An arginine stood out from one strand of the target site, a long, positively charged side chain beside a patch of leucine, valine and isoleucine. The target was a type II toxin-antitoxin system PemK/MazF family toxin from Chloroflexota, possibly a single domain of it, and the binder was a nanobody.

Target sequence: MLERGDIVLARFPFTDRTGTKVRPVLILAEVPGPHRDFLVMFISSQLKQALAGINVILDTAHPAFLRTGLKTASVFKVAKVASLSESLIVGPIGQLDDEMFQVLIGRLVHLLQTGQLPTAD

Starting nanobody: EVKLVESGGGLVQPGGSLRLSCAASGSDRIPYFWGWYRQTPGKQRDLVADILGERNIYYGDSVKGRFTISRDNTKNTVYLQMNSLKPEDTAVYYCYGLLNPWDDYWGQGTQVTVSS

Folding the sequences together gives this model.
């Protein structure tokens, strides 16, 4: 069963000319409805995408890194959220610790409520 | 250097069977995730089947019940057993593997032709 804070592999059925890719995403919530959809946050291994004030880097030195299954330092892209069908989710590879999960949720909620970056002050 | 090498393709009559293999070389690590895709000219690659770990298996609707994906971690190999083949299964079949969540690898492809 997929739970909030799970890190999962997701299928992306179309990319430009490289074909289908499978990449990790973070499960934020199950979306109520007739189909099982999940709200997810995108993750990237490209640390240059860590925008000051919003995105969060989880590096390999973090105590909870091994539980994630990510294998390399990664950026949680707080403003890159999507709804994915369960059929696009391959399965879990790990889990984010509760403290970090709440940090990410807090930043997303702040952005949605105010339209502004949460760590400016 | 990690390489994925497919084998087992060929020409077969309708109703026949083939077994595709894909072996990973150049790494001591076993892929977390394997997939089989196929492509016909002018179309994007279609997911045929994939496997995460030992138990998390998916089949595309058009092959479910006829194809079986399996893996042998001692040989660093994934298999696709293809039964009850149809002309519609004619395609180039590609192996896909992930040694870590960020590095994906593709094989060169093997042709499967089912004569009508």
């Amino acid at each position: 069963m997929l739970e909030r804070g799970d890190i999962v592999l997701a299928r992306f059925p179309f990319t430009d000319r490289t074909g289908t890719k499978v990449r990790p995403v973070l499960i934020l919530a199950e979306v109520p409805g007739p189909h099982r959809d999940f709200l997810v946050m995108f993750i990237s291994s490209q640390l240059k995408q860590a925008l000051a004030g919003i995105n969060v880097i989880l590096d390999t030195a973090h105590p909870a890194f091994l539980r994630t299954g990510l294998k390399t330092a990664s950026v949680f892209k707080v403003a890159k959220v999507a709804s994915l069908s369960e059929s696009l989710i391959v399965g879990p590879i790990g889990q984010l610790d509760d403290e970090m999960f709440q940090v990410l949720i807090g930043r997303l909620v702040h952005l949605l409520q105010t339209g502004q970056l949460p760590t400016a002050d | 250097e990690v390489k994925l090498v497919e084998s087992g393709g060929g020409l077969v009559q309708p109703g026949g069977s083939l077994r595709l293999s894909c072996a990973a070389s150049g790494s001591d690590r076993i892929p977390y995730f394997w997939g089989w895709y196929r492509q016909t000219p002018g179309k994007q690659r279609d997911l045929v089947a994939d496997i995460l770990g030992e138990r998390n298996i998916y089949y595309g609707d058009s092959v479910k019940g006829r194809f079986t994906i399996s893996r042998d971690n001692t040989k660093n190999t994934v298999y696709l057993q293809m039964n009850s083949l149809k002309p519609e299964d004619t395609a180039v079949y590609y192996c896909y593997g992930l040694l870590n969540p960020w590095d994906d690898y593709w094989g060169q492809g093997t042709q499967v032709t089912v004569s009508s």

Numbering ran sequentially along each chain, without an antibody scheme. All structures here were computed, and the effects on binding are estimates that no experiment has tested.

In the starting model, the nanobody's D50 paired with that arginine, the target's R11. Its F33, L52 and L98 gathered around the target's L9, while W102 in CDR3 lay against the target's P24, I43 and their neighbours. Each step was made on the running best and compared with it.

## Step 1: D50N

D50N, in CDR2, was predicted to be strongly deleterious. The aspartate had formed a salt bridge with the target's R11, whereas the asparagine variant could not be reliably placed on the target. Asparagine has nearly the same shape but no charge, suggesting that the charge mattered. The starting design remained the running best.

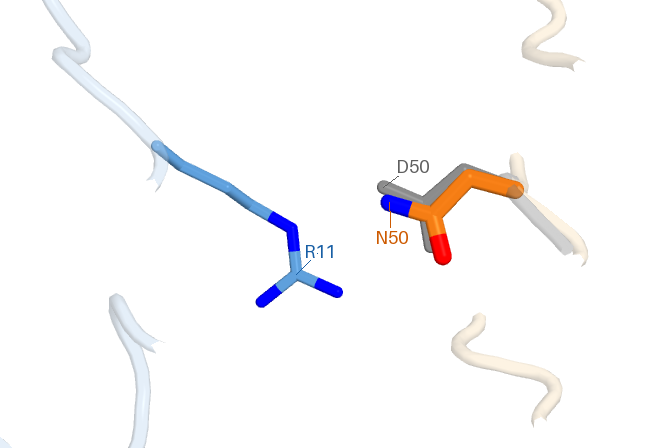
D50N near the target's R11, laid onto the earlier design's pose, with the old side chain gray, the new one orange and target residues blue. The close-ups each come from a single predicted structure, whose polar contacts are dashed; the text follows the consensus of the predictions, so the two can differ.

## Step 2: L98F

The CDR3 change L98F was also predicted to be strongly deleterious, and was dropped. Leucine had rested against the target's L9; with phenylalanine, no dependable binding arrangement emerged. Both are hydrophobic, so the larger, rigid ring may simply have lacked room.

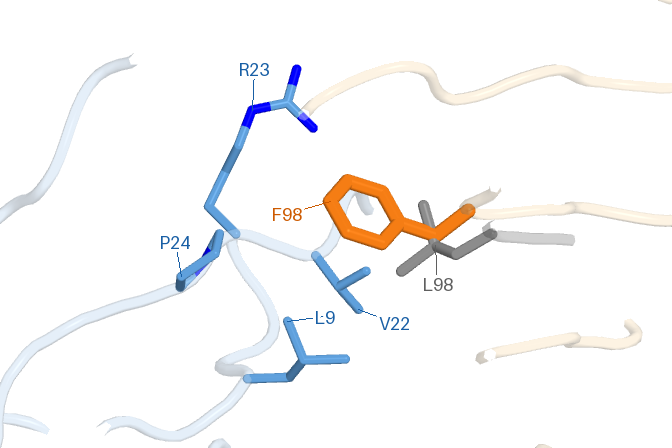
L98F with the target's L9, V22, R23 and P24.

## Step 3: Y58K

For Y58K in CDR2, the predicted effect was deleterious. Tyrosine had lain against the target's R11. Lysine kept that contact and added a hydrogen bond to the backbone of the target's S87, but brought its positive charge close to the arginine's. Repulsion probably outweighed the new bond. Tyrosine stayed.

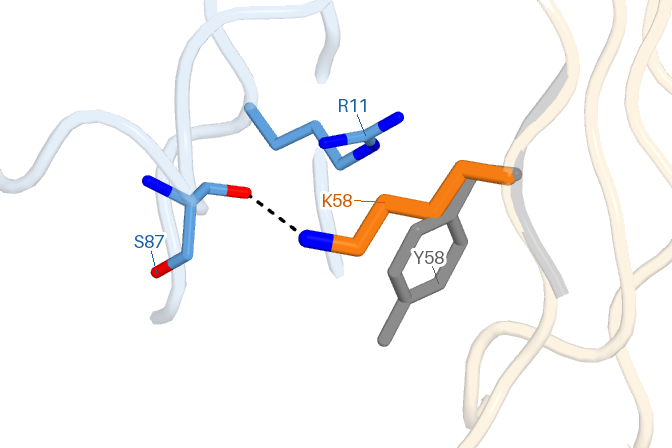
Y58K with the target's R11 and S87.

## Step 4: I30P+F33Y+W102F

Together, I30P+F33Y+W102F were predicted to be beneficial, and became the running best. In CDR1, position 30 had no lasting target contact before or after, and Y33 touched the target's L9, V22 and V90 as phenylalanine had.

In CDR3, F102 retained tryptophan's contacts with the target's P24, I43, S44, S45 and T72. It lost contact with R23 and, lacking a ring NH, exchanged a hydrogen bond to the L70 backbone for packing against that residue. The smaller ring may have fitted better, or proline may have stiffened CDR1, but no change could be credited individually.

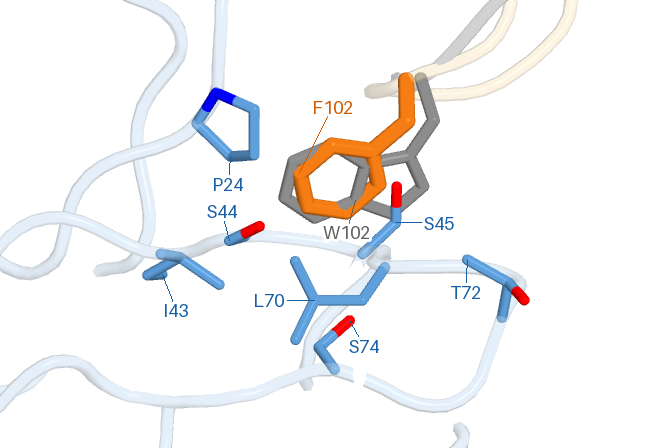
W102F with the target's P24, I43, S44, S45, L70, T72 and S74.

## Step 5: N56Y

A beneficial effect was predicted for N56Y in CDR2. Asparagine had only grazed the target's V90 and G91, whereas tyrosine settled against G91 and P92. Glycine leaves its backbone accessible and proline offers a nonpolar ring, so this stretch plausibly suited a flat aromatic partner. Y56 joined the running best.

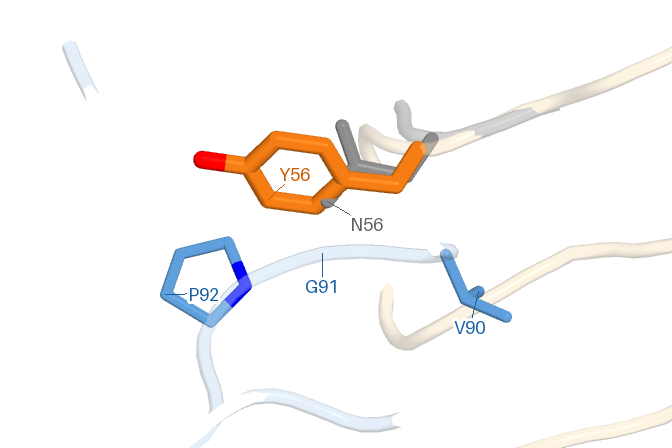
N56Y with the target's V90, G91 and P92.

## Step 6: Y32L

Y32L, in CDR1, was predicted to be beneficial and was carried forward. In the running best, tyrosine had merely brushed the target's G69 and I93. Leucine instead met the target's L9, joining the hydrophobic cluster. That pairing was chemically reasonable, although replacing a bulky, poorly engaged ring could itself have helped.

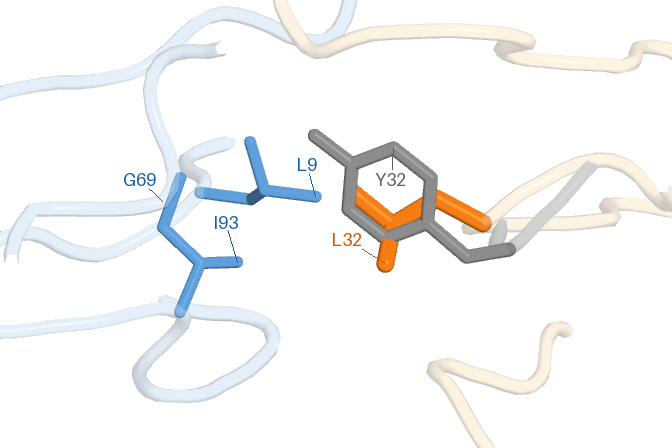
Y32L with the target's L9, G69 and I93.

## Step 7: L32I

At the same position, L32I was predicted to be neutral. Isoleucine, which branches closer to the backbone, made only faint contact with the target's L9, where leucine had packed. Close packing there therefore seemed dispensable. The running best kept leucine.

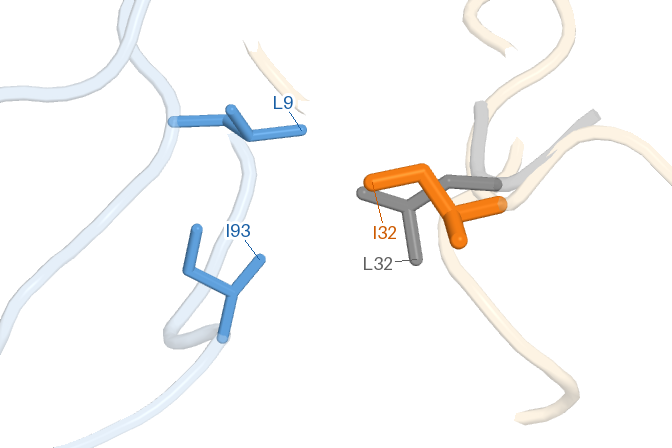
L32I with the target's L9 and I93.

## Step 8: Y33F+L98I+P101Y

The combination Y33F+L98I+P101Y was predicted to be deleterious. In CDR1, Y33 had by now been touching only the target's V22 and V90, and phenylalanine added L9. In CDR3, I98 kept V22 but lost L9. Y101 held proline's contacts with the target's P24, K71 and I93, trading L70 for L9.

Nearby, the binder's L32 reached K71, and its F102 left L70 for R23, adding packing and a backbone hydrogen bond. The new contacts brought no net benefit, and the loss could not be assigned to one change. None was kept.

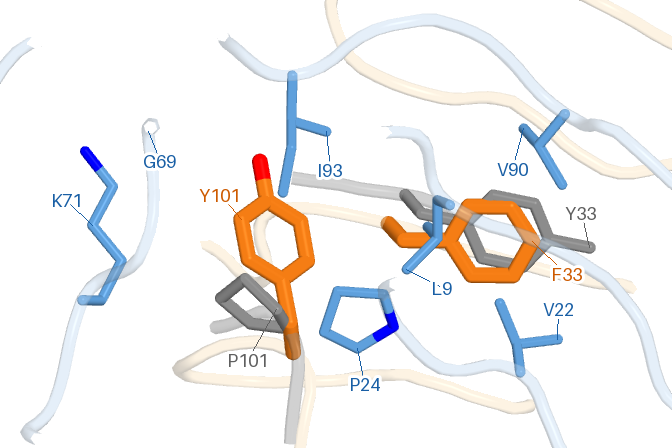
P101Y and Y33F with the target's L9, V22, P24, G69, K71, V90 and I93.

## Step 9: L32E

L32E was predicted to make little difference. Glutamate gave up leucine's contact with the target's L9 and only skimmed K71 and I93, forming no salt bridge, while the binder's F102 picked up S74. Since even a charged residue was tolerated, the gain in step 6 may have owed more to removing tyrosine than to touching L9. L32 remained.

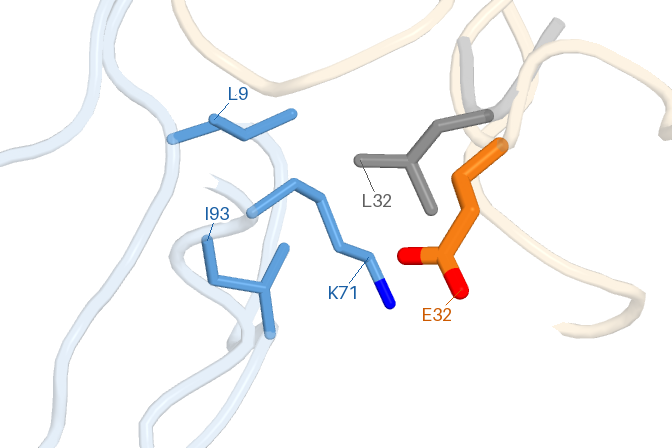
L32E with the target's L9, K71 and I93.

## Step 10: D50W

The prediction for D50W was strongly deleterious. Tryptophan leaned on the target's V90 in place of aspartate's salt bridge with R11. Elsewhere in CDR2, L52 lost the target's L9 and I93, and Y56 lost G91; the binder's R29 also came near the like-charged K71 of the target. The bulky ring apparently disturbed its neighbours as well as removing a charge pair. It was discarded.

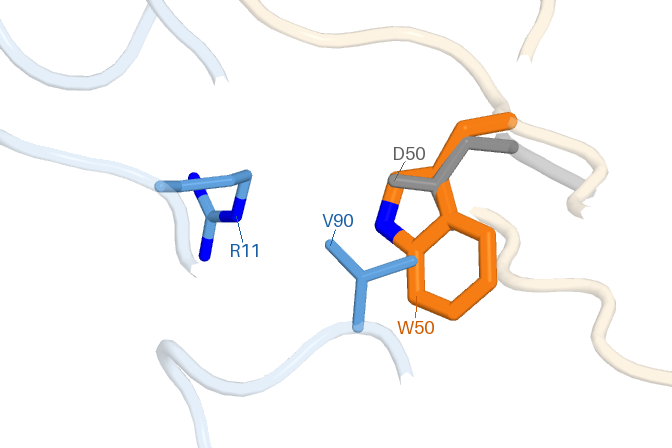
D50W with the target's R11 and V90.

## Step 11: D50G

D50G, too, was predicted to be strongly deleterious, so aspartate stayed. Glycine lost the salt bridge with the target's R11 and made no persistent contact in its place. Similar-sized, larger and smaller replacements had now all fared badly, pointing to their shared lack of a negative charge.

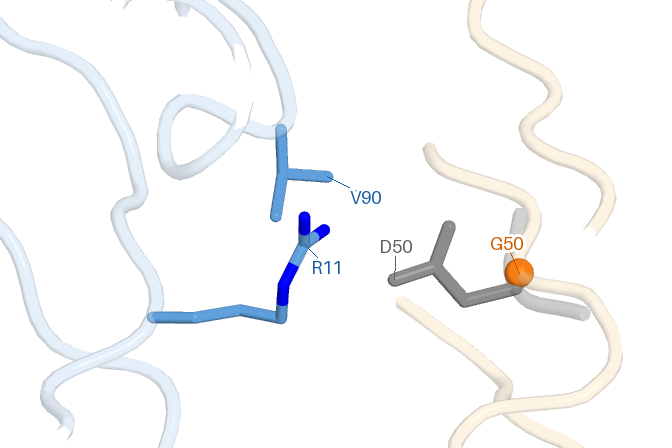
D50G with the target's R11 and V90.

## Step 12: D104E

In CDR3, D104E was predicted to be neutral and was not adopted. Aspartate had formed a salt bridge with the target's R23. Glutamate, one methylene longer, lost it and only lightly touched T20 and K21. Salt bridges were thus not equally valuable: this one appeared expendable, at least while the residue remained acidic.

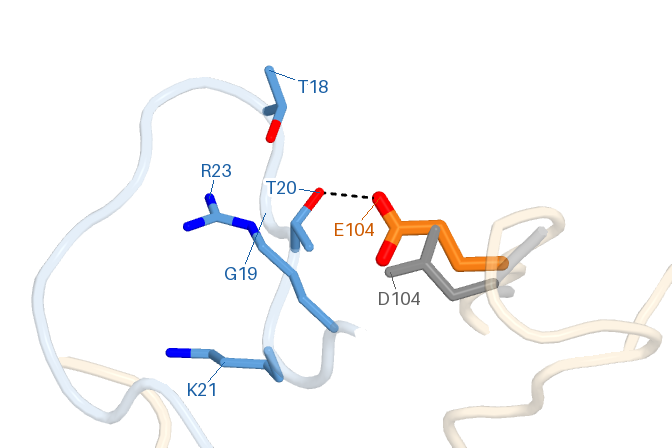
D104E with the target's T18, G19, T20, K21 and R23.

## Step 13: D50E+L52F+F102L

Made together, D50E+L52F+F102L were predicted to be strongly deleterious. E50 preserved the salt bridge with the target's R11 and added packing against R11 and V90. Its CDR2 neighbour F52 kept leucine's contacts with L9, V90, G91 and I93 and added P92. In CDR3, L102 still touched the target's P24, I43, S44 and S45 but lost L70 and T72.

Crowding in CDR2 or poorer filling at position 102 could have been responsible. Retaining the charge pair was evidently not enough, and the set was dropped.

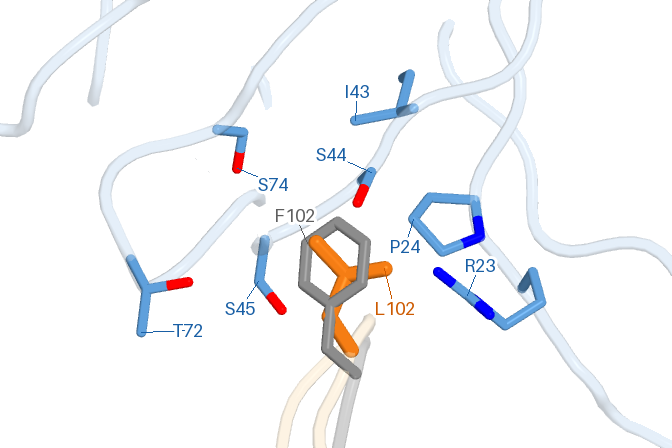
F102L with the target's R23, P24, I43, S44, S45, T72 and S74.

## Step 14: Y58E

A neutral effect was predicted for Y58E. Tyrosine's packing against the target's R11 dwindled to a glancing contact, with no new salt bridge, while the binder's F102 gained R23. Read alongside step 3, this suggested that position 58 could do without its ring but was ill suited to a positive charge. The running best was unchanged.

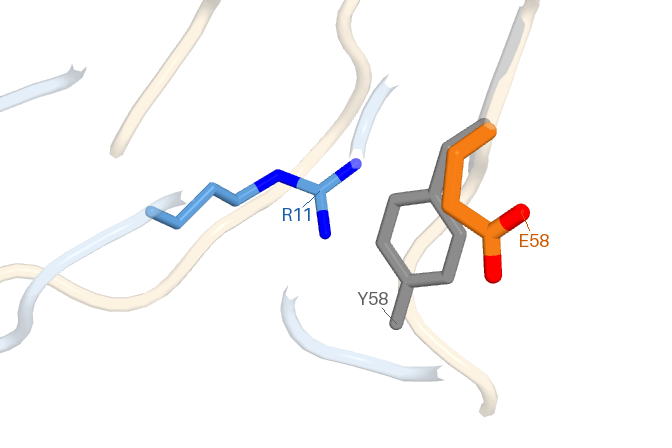
Y58E with the target's R11.

## Step 15: Y56W

Enlarging the ring with Y56W was predicted to be neutral. Tryptophan covered the target's G91 and P92 just as tyrosine had. Either aromatic face seemed sufficient, and the extra bulk found no further partner. Y56 was retained.

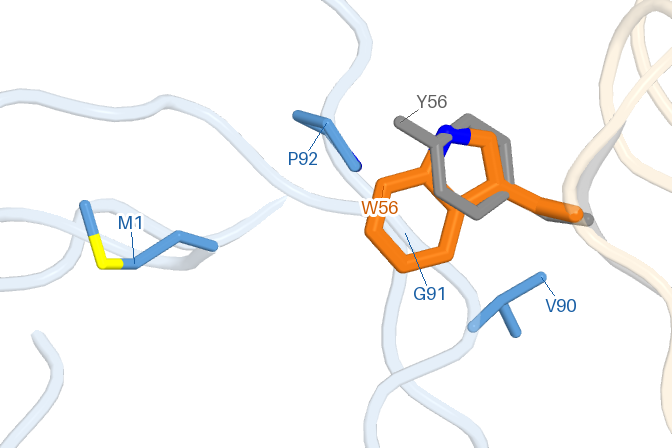
Y56W with the target's M1, V90, G91 and P92.

## Step 16: P101R

P101R was predicted to have no appreciable effect. Arginine kept proline's contacts with the target's L70 and K71, lost P24 and I93, and hydrogen-bonded to the G69 backbone, though its charge sat near that of K71. The binder's N100 lost K71, while F102 gained packing and a backbone hydrogen bond with the target's R23. Gains and losses may have cancelled out. Proline stayed.

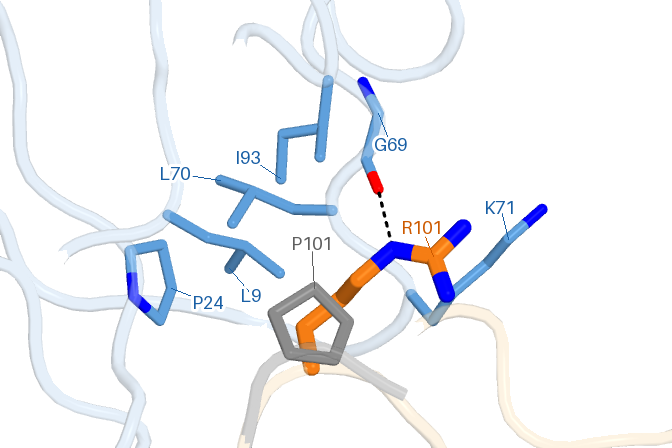
P101R with the target's L9, P24, G69, L70, K71 and I93.

## Step 17: L52I+Y58W+L98I

L52I+Y58W+L98I was predicted to be strongly deleterious and was set aside. L52 had contacted the target's L9, V90, G91 and I93, Y58 had flanked R11, and L98 had met L9 and V22. The variant yielded no trustworthy complex, leaving no new contacts to examine. L98I had also appeared in step 8, which made it a suspect, but it was never tested alone.

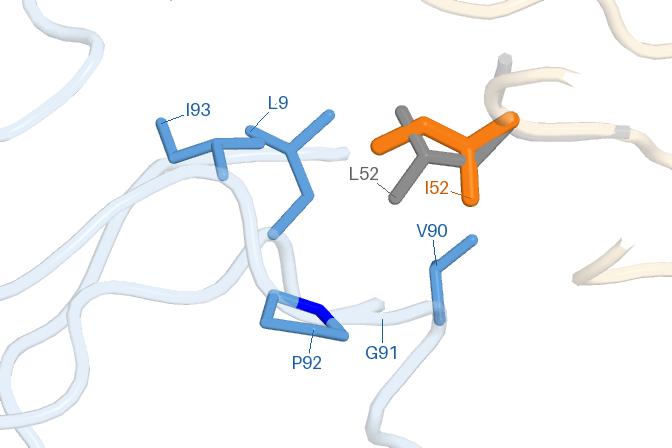
L52I with the target's L9, V90, G91, P92 and I93.

## Step 18: Y33R

For Y33R in CDR1, the predicted effect was strongly deleterious. Tyrosine had sat against the target's V22 and V90; with arginine, the nanobody's position on the target became uncertain. A positive charge probably suited neither these nonpolar valines nor the nearby R11. Y33 remained.

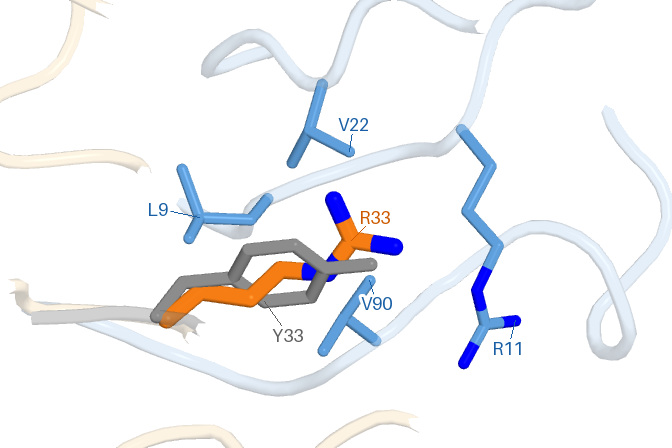
Y33R, laid onto the earlier design's pose, with the target's L9, R11, V22 and V90.

## Step 19: F102D

F102D was predicted to be deleterious. Aspartate replaced the ring's packing against the target's P24, I43, S44, S45, L70 and T72 with a salt bridge to R23 and hydrogen bonds to S44 and S45, including the S45 backbone. The binder's P101 gained a backbone hydrogen bond to S45 but lost K71 and I93. These polar bonds probably did not repay the lost packing and the cost of stripping water from a charge. F102 was kept.

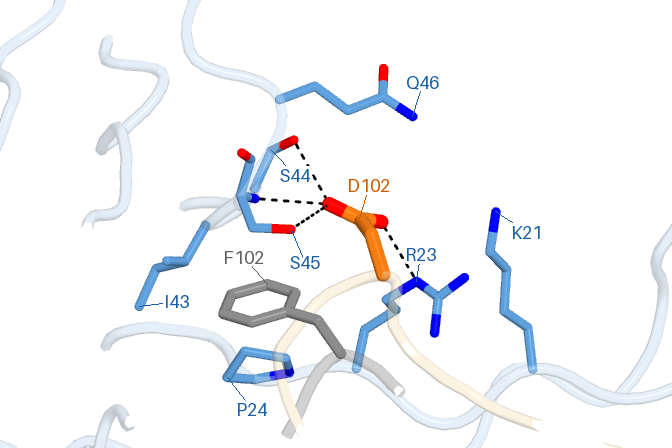
F102D with the target's K21, R23, P24, I43, S44, S45 and Q46.

## What the target wanted

The overall best was the design from step 6, carrying I30P+Y32L+F33Y+N56Y+W102F. It was predicted to be a large improvement on the start, and its interface was modelled with confidence.

Final nanobody: EVKLVESGGGLVQPGGSLRLSCAASGSDRPPLYWGWYRQTPGKQRDLVADILGERYIYYGDSVKGRFTISRDNTKNTVYLQMNSLKPEDTAVYYCYGLLNPFDDYWGQGTQVTVSS

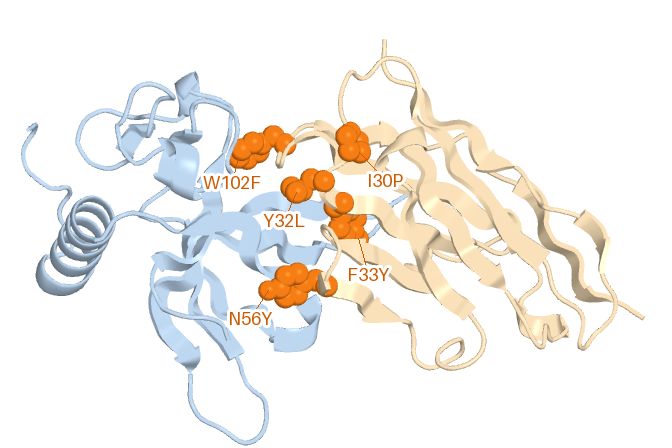
The whole final complex, with the target pale blue, the binder pale orange and side chains that differ from the start as orange spheres.

The predictions favored aspartate at binder position 50, opposite the target's R11. Over the hydrophobic strands around the target's L9, V22 and V90, they favored an aromatic residue at 33 and leucines at 52 and 98, although 52 was varied only in combinations. They also favored tyrosine or tryptophan at 56, against the target's G91 and P92, and a ring at 102 against P24 and I43, with phenylalanine in the best design.

The binder's Y37, R45, L47, Y96, N100 and W106 also made contacts but were never varied. Positions 32, 58, 101 and 104 each accepted some substitution, though leucine was preferred to tyrosine at 32.

The predictions argued against removing the negative charge at 50, placing a positive charge at 33 or 58, putting a bulky ring at 98, and trading the aromatic packing at 102 for polar bonds.